A minibinder against a Bacteroidota DUF4249 family protein

The surface that the binder covered, on a DUF4249 family protein from Bacteroidota, was a stretch of strands bordered by loops, mixing charged, aromatic and aliphatic side chains. All structures and binding outcomes described here came from computation, not experiment.

Target sequence: MIRTYLIPAFTAFAAFALASCDNTLDVTADFERIPVVYGIVNPKSDTQYVRVGRSYLGADGPVGGMNHPDSLYYPNLVVELRATGPAGAEIFKQLYAETTDIPKDSGLFTSVGHRVYRLVLPGFSQNPNRTDYTYEITLRESPGSAIFARSSTPCVDSIRLKQPSYFGLQKLSIASKNGYLIQWNQTKNARIYQGYVDFRYMEMAYGSIQDSVQRVIRFRLPYITGGSLVGGTSIVSTTLDYRGFYNFLRASIPAAPLGTIRWFRGMDLYLSAGSDALATYISVSQPSNSINQDPPFFTNITDGAGIFASKTNIFKPYLGLSNTSLDSLGNSNLTCALQFGRASAGDTCACGPQRTWDRCF

Starting binder: SFFDEFDDIEDFYEYLKKKYGKDFIKEFIYFSQQFDEEELFEALKKLSEEEFEELLEEFGDEGEEVLEYFLER

The binder had 73 residues, so every residue numbered above that belongs to the target. Its second helix lay across the target's R200, R265 and Y318, while its N-terminal loop and first helix reached M202, I209 and Q214. Each round edited the parent sequence, the best design up to that point, and was judged against it.

I29R rendered the binder less potent in the prediction. I29, in the second helix, had rested against the target's Y318, and the arginine variant could not be placed with confidence. A long, charged side chain may have been a poor fit beside that ring.

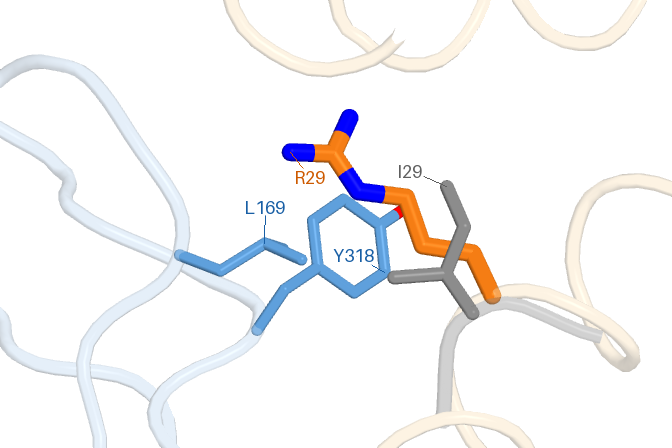
I29R near the target's L169 and Y318, with the old side chain gray, the new one orange and target residues blue. Throughout, dashed lines are the polar contacts of just the one model drawn; a bond that most other predictions lack is treated as absent in the text.

For Y30F/F31R/F59W, computed binding was far weaker than the parent's. Y30 had hydrogen-bonded to the target's R200 and D268, F31 had lain against M202 and R265, and F59, in the fourth helix, had touched Y318. No reliable pose emerged. Removing the hydroxyl or putting a positive charge beside R265 could each have hurt, but the edits were not separated.

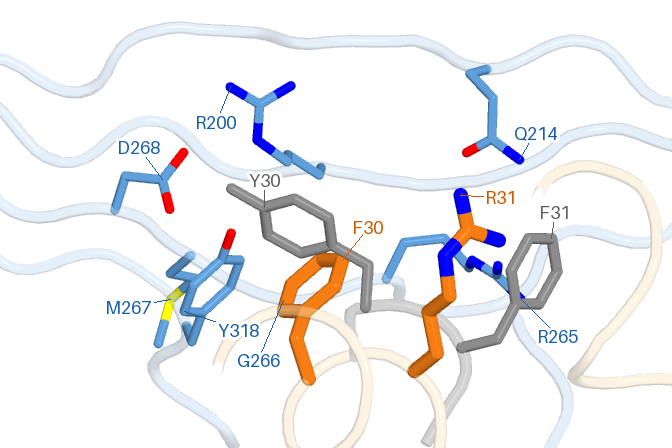
Y30F and F31R among the target's R200, R265, D268 and Y318.

Y20F made no real difference to predicted binding. In the first helix, the ring still lay against the target's Q214 but could no longer hydrogen-bond to it. Hydrogen bonds from K19 to S212 and from E27 to Q214 also went, while F70 gained contact with L169. The hydroxyl seemed dispensable, and the parent sequence stood.

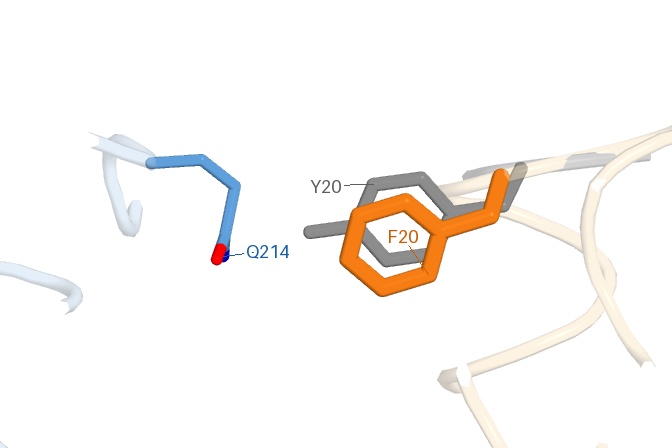
Y20F beside the target's Q214.

With Y20T/F31R/Q33F in place, modelled binding fell sharply. The edits removed the rings that had met the target's Q214 and M202, along with the amide by which Q33 had bonded to the backbone of Y318. The complex was too uncertain to reveal new contacts. F31R had now appeared in two poor variants, though never alone.

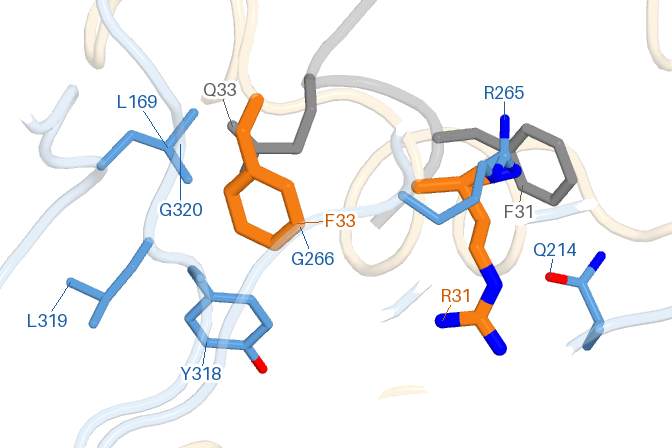
Q33F and F31R near the target's R265, Y318 and G320.

Q33N gave what was likely a better binder. In the second helix, glutamine had touched the target's F264, R265 and G320 and bonded to the backbone of Y318. Asparagine, one methylene shorter, kept the F264 contact and bonded instead to the backbone of R265 and G320. Its shorter reach probably suited these main-chain groups better. This variant became the parent sequence.

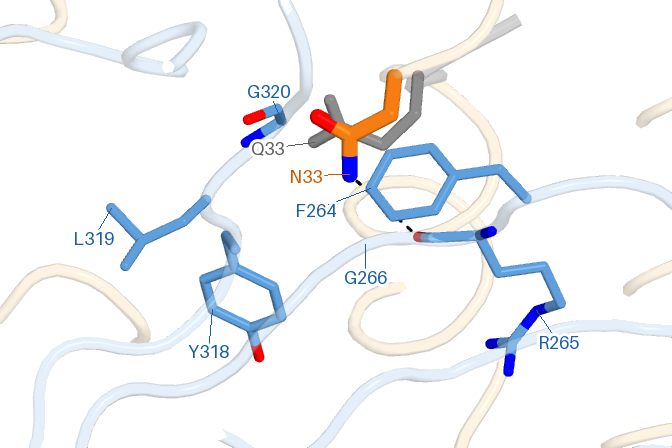
Q33N among the target's F264, R265, Y318 and G320.

F2L/F31V/N33I left the binder far less potent in the model. F2, in the N-terminal loop, had nestled against the target's M202, I209 and W263, and F31 against M202 and R265. Both rings gave way to smaller side chains, and isoleucine had no amide for N33's hydrogen bonds. With no trustworthy pose, the loss could not be apportioned.

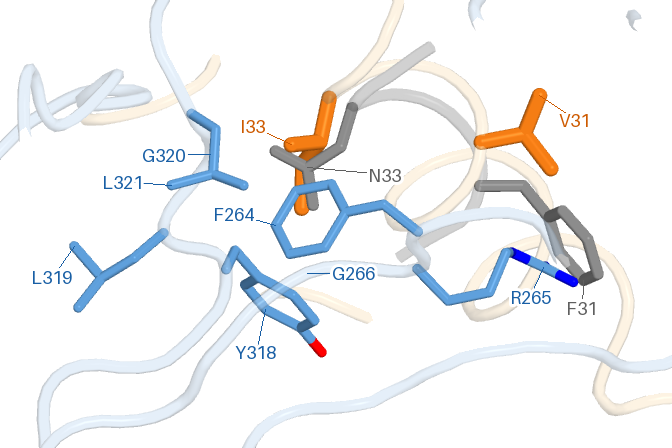
N33I and F31V near the target's F264, R265 and G320.

The predicted binding of Y15F/E27G/V66H was much weaker than the parent's. Y15, in the first helix, had hydrogen-bonded to the target's S212. E27 had bonded to Q214 and formed a salt bridge with R265, whereas V66, in the fifth helix, only grazed G168. The variant found no convincing placement. Glycine would both remove the salt bridge and loosen the second helix, making it a plausible but unproven cause.

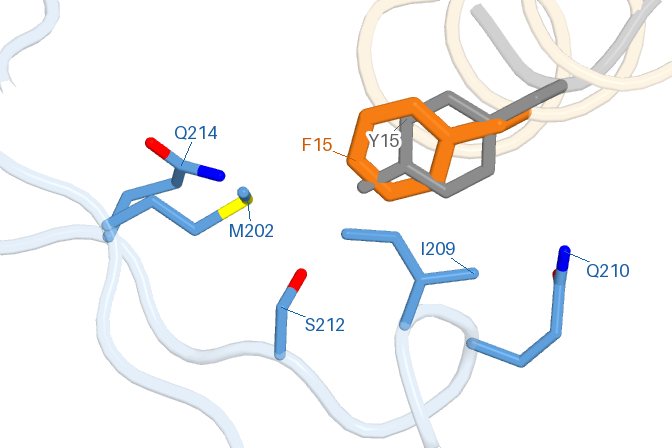
Y15F near the target's I209, Q210 and S212.

I29K amounted to a large loss in computed binding. Lysine replaced the isoleucine lying on the target's Y318 and, like arginine, left the docking uncertain. The two results suggested that this site tolerated long, positive side chains poorly.

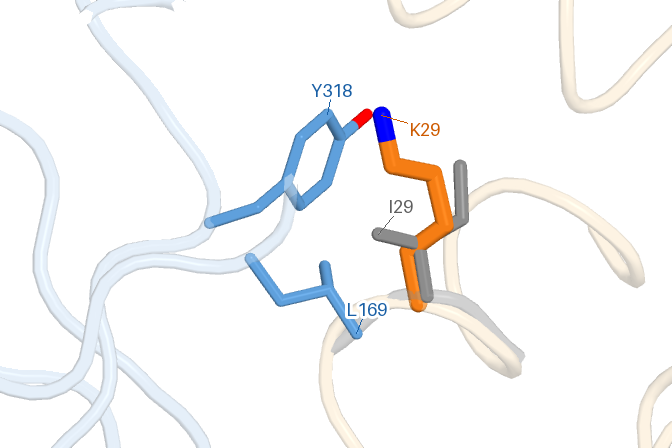
I29K near the target's L169 and Y318.

With F6E in place, predicted binding fell. F6, in the N-terminal loop, had leaned on the target's I209, but glutamate found no lasting partner. The binder shifted, F2 lost M202 and I209, and E5 lost M204. The ring had probably helped hold the whole loop against this nonpolar patch.

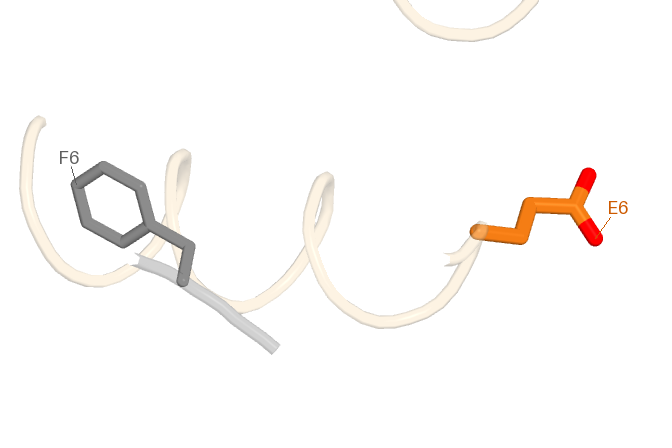
F6E, with the old binder laid onto the new pose and no target residue close enough to draw.

N33D was predicted to be a far poorer binder. Aspartate kept contact with the target's F264, touched G320 and formed a salt bridge with K171, but bonded to the backbone of L321 in place of R265 and G320. Elsewhere, E27 gained a salt bridge with R200, while Y30 lost its hydrogen bond to R200 and K19 its bond to the Q210 backbone. A carboxylate cannot donate hydrogen bonds as an amide does and is costly to bury, which may have outweighed the new charge pairs.

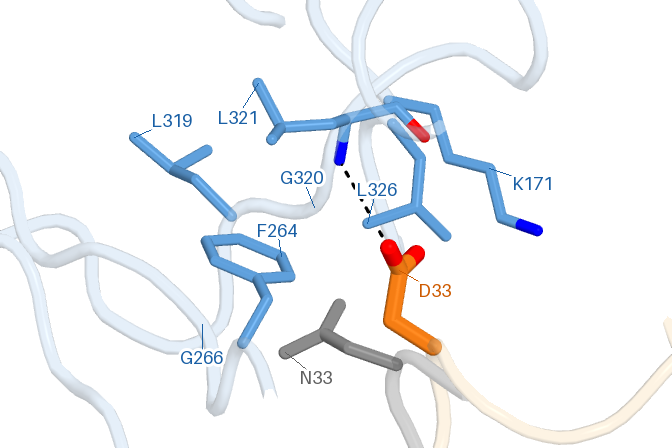
N33D among the target's K171, F264, G320 and L321.

Y69L left the binder neither more nor less potent in the prediction. In the fifth helix, tyrosine had lain on the target's F167. Leucine made no persistent contact, and E5 also lost M204. The aromatic pairing apparently contributed little, and the parent sequence was kept.

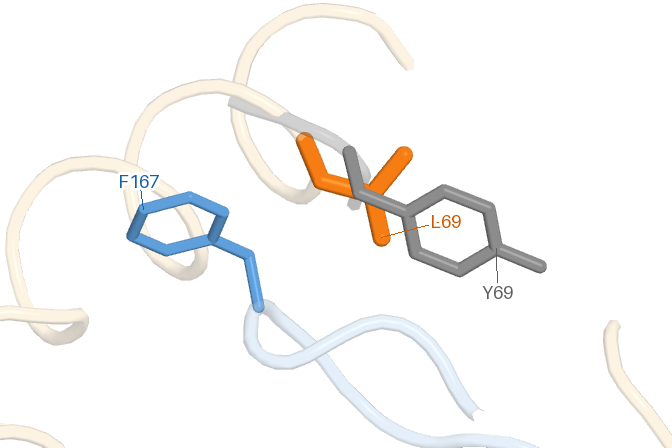
Y69L beside the target's F167.

For Y20T/K26E/F35Y, modelled binding was far below the parent's. Y20 had lain against and bonded to the target's Q214, K26 had only brushed Y318, and F35, in the loop after the second helix, had bonded to K171 through its own backbone. No dependable pose resulted. Losing the ring at position 20 may have mattered, but Y20T was never tested alone.

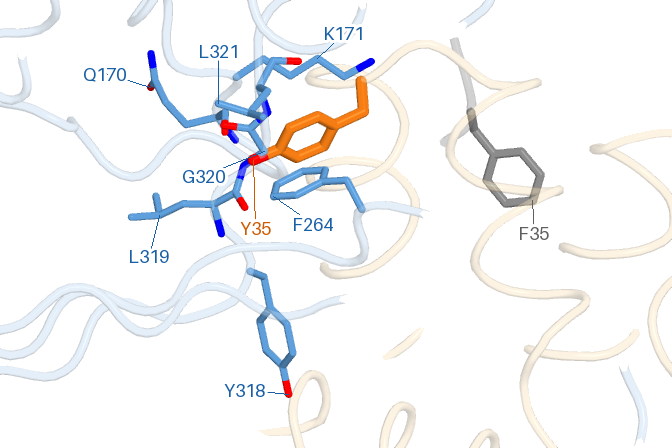
F35Y near the target's K171, F264 and Y318, with the variant laid onto the earlier design's pose.

I29A was a neutral edit for predicted binding. Alanine still touched the target's Y318, and nearby N33 traded its contact with F264 for one with L319. The trouble with arginine and lysine therefore seemed to lie in their charge or length, rather than in the loss of isoleucine's bulk. The parent sequence retained I29.

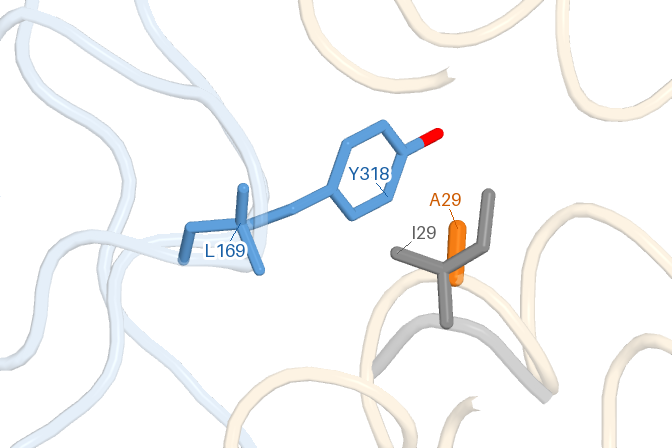
I29A near the target's L169 and Y318.

With N33W in place, computed binding dropped. The indole spread over the target's L169, K171, F264, Y318, L319 and G320 but made none of asparagine's backbone hydrogen bonds. Y69 gained L169, yet the binder's R73 came near the like-charged K171, K19 lost its bond to Q210, and E62 lost both Y166 and its salt bridge with K316. Broader local packing apparently did not repay these disturbances.

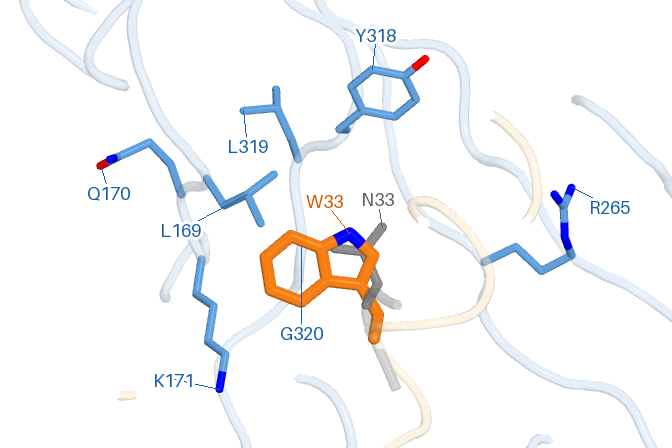
N33W among the target's L169, K171, Y318 and G320.

Y15W/E58L/E65D gave a likely better binder than the parent. W15 kept tyrosine's contact with the target's I209 but gave up Q210 and the hydrogen bond to S212. In the fourth helix, L58 lay against Y318 where glutamate had hydrogen-bonded to it. D65, like E65 before it, hardly reached F167. Nonpolar packing may have served better than the polar bonds it replaced, though no single edit could be credited. All three were carried forward.

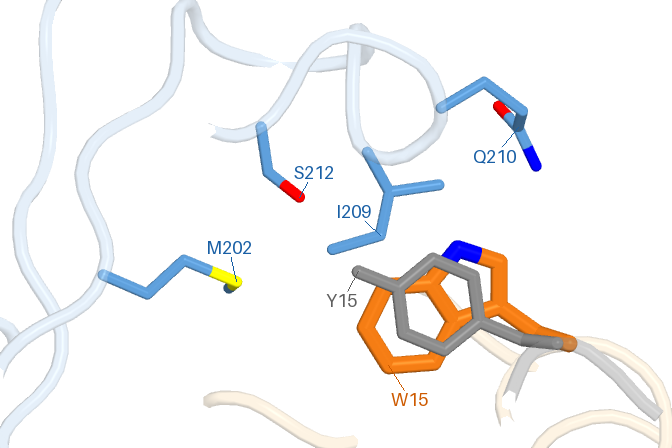
Y15W near the target's M202, I209, Q210 and S212.

The best design overall was thus Y15W/Q33N/E58L/E65D, predicted to bind far better than the start, with a confidently modelled interface.

Final binder: SFFDEFDDIEDFYEWLKKKYGKDFIKEFIYFSNQFDEEELFEALKKLSEEEFEELLELFGDEGEDVLEYFLER

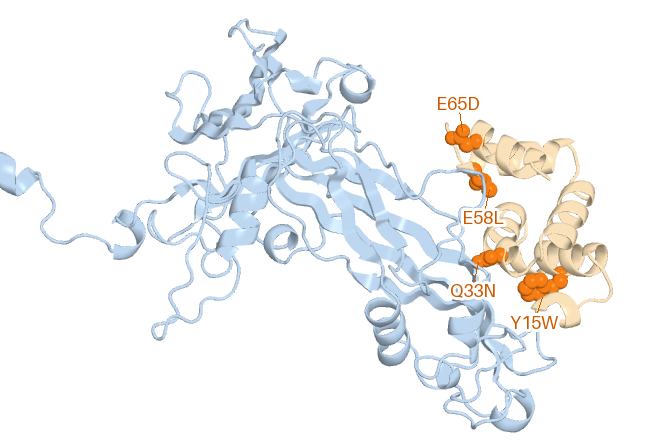
The whole final complex, with the target pale blue, the binder pale orange and side chains that differ from the start as orange spheres.

The predictions favored a binder whose second helix carried the center of the interface: E27 paired with the target's R265, Y30 bonded to R200 and D268, and F31 lay on M202 and R265. These binder residues were changed only in combinations, so their individual worth remained inferred. The clearest preference was at position 33, for a short, neutral amide beside the target's backbone around G320, where the final model bonded it to L321. Glutamine, tryptophan and especially aspartate ranked lower.

Around that center, the models favored nonpolar cover, with F2, F6 and W15 on the target's I209, and I29, L58 and F59 on Y318. Position 29 accepted alanine, position 20 did not need its hydroxyl, and position 69 did not need its ring. What the predictions counted against was charge at these packing sites, namely glutamate at 6 and lysine or arginine at 29, and any change at 33 that bought a salt bridge or wider packing at the expense of the amide.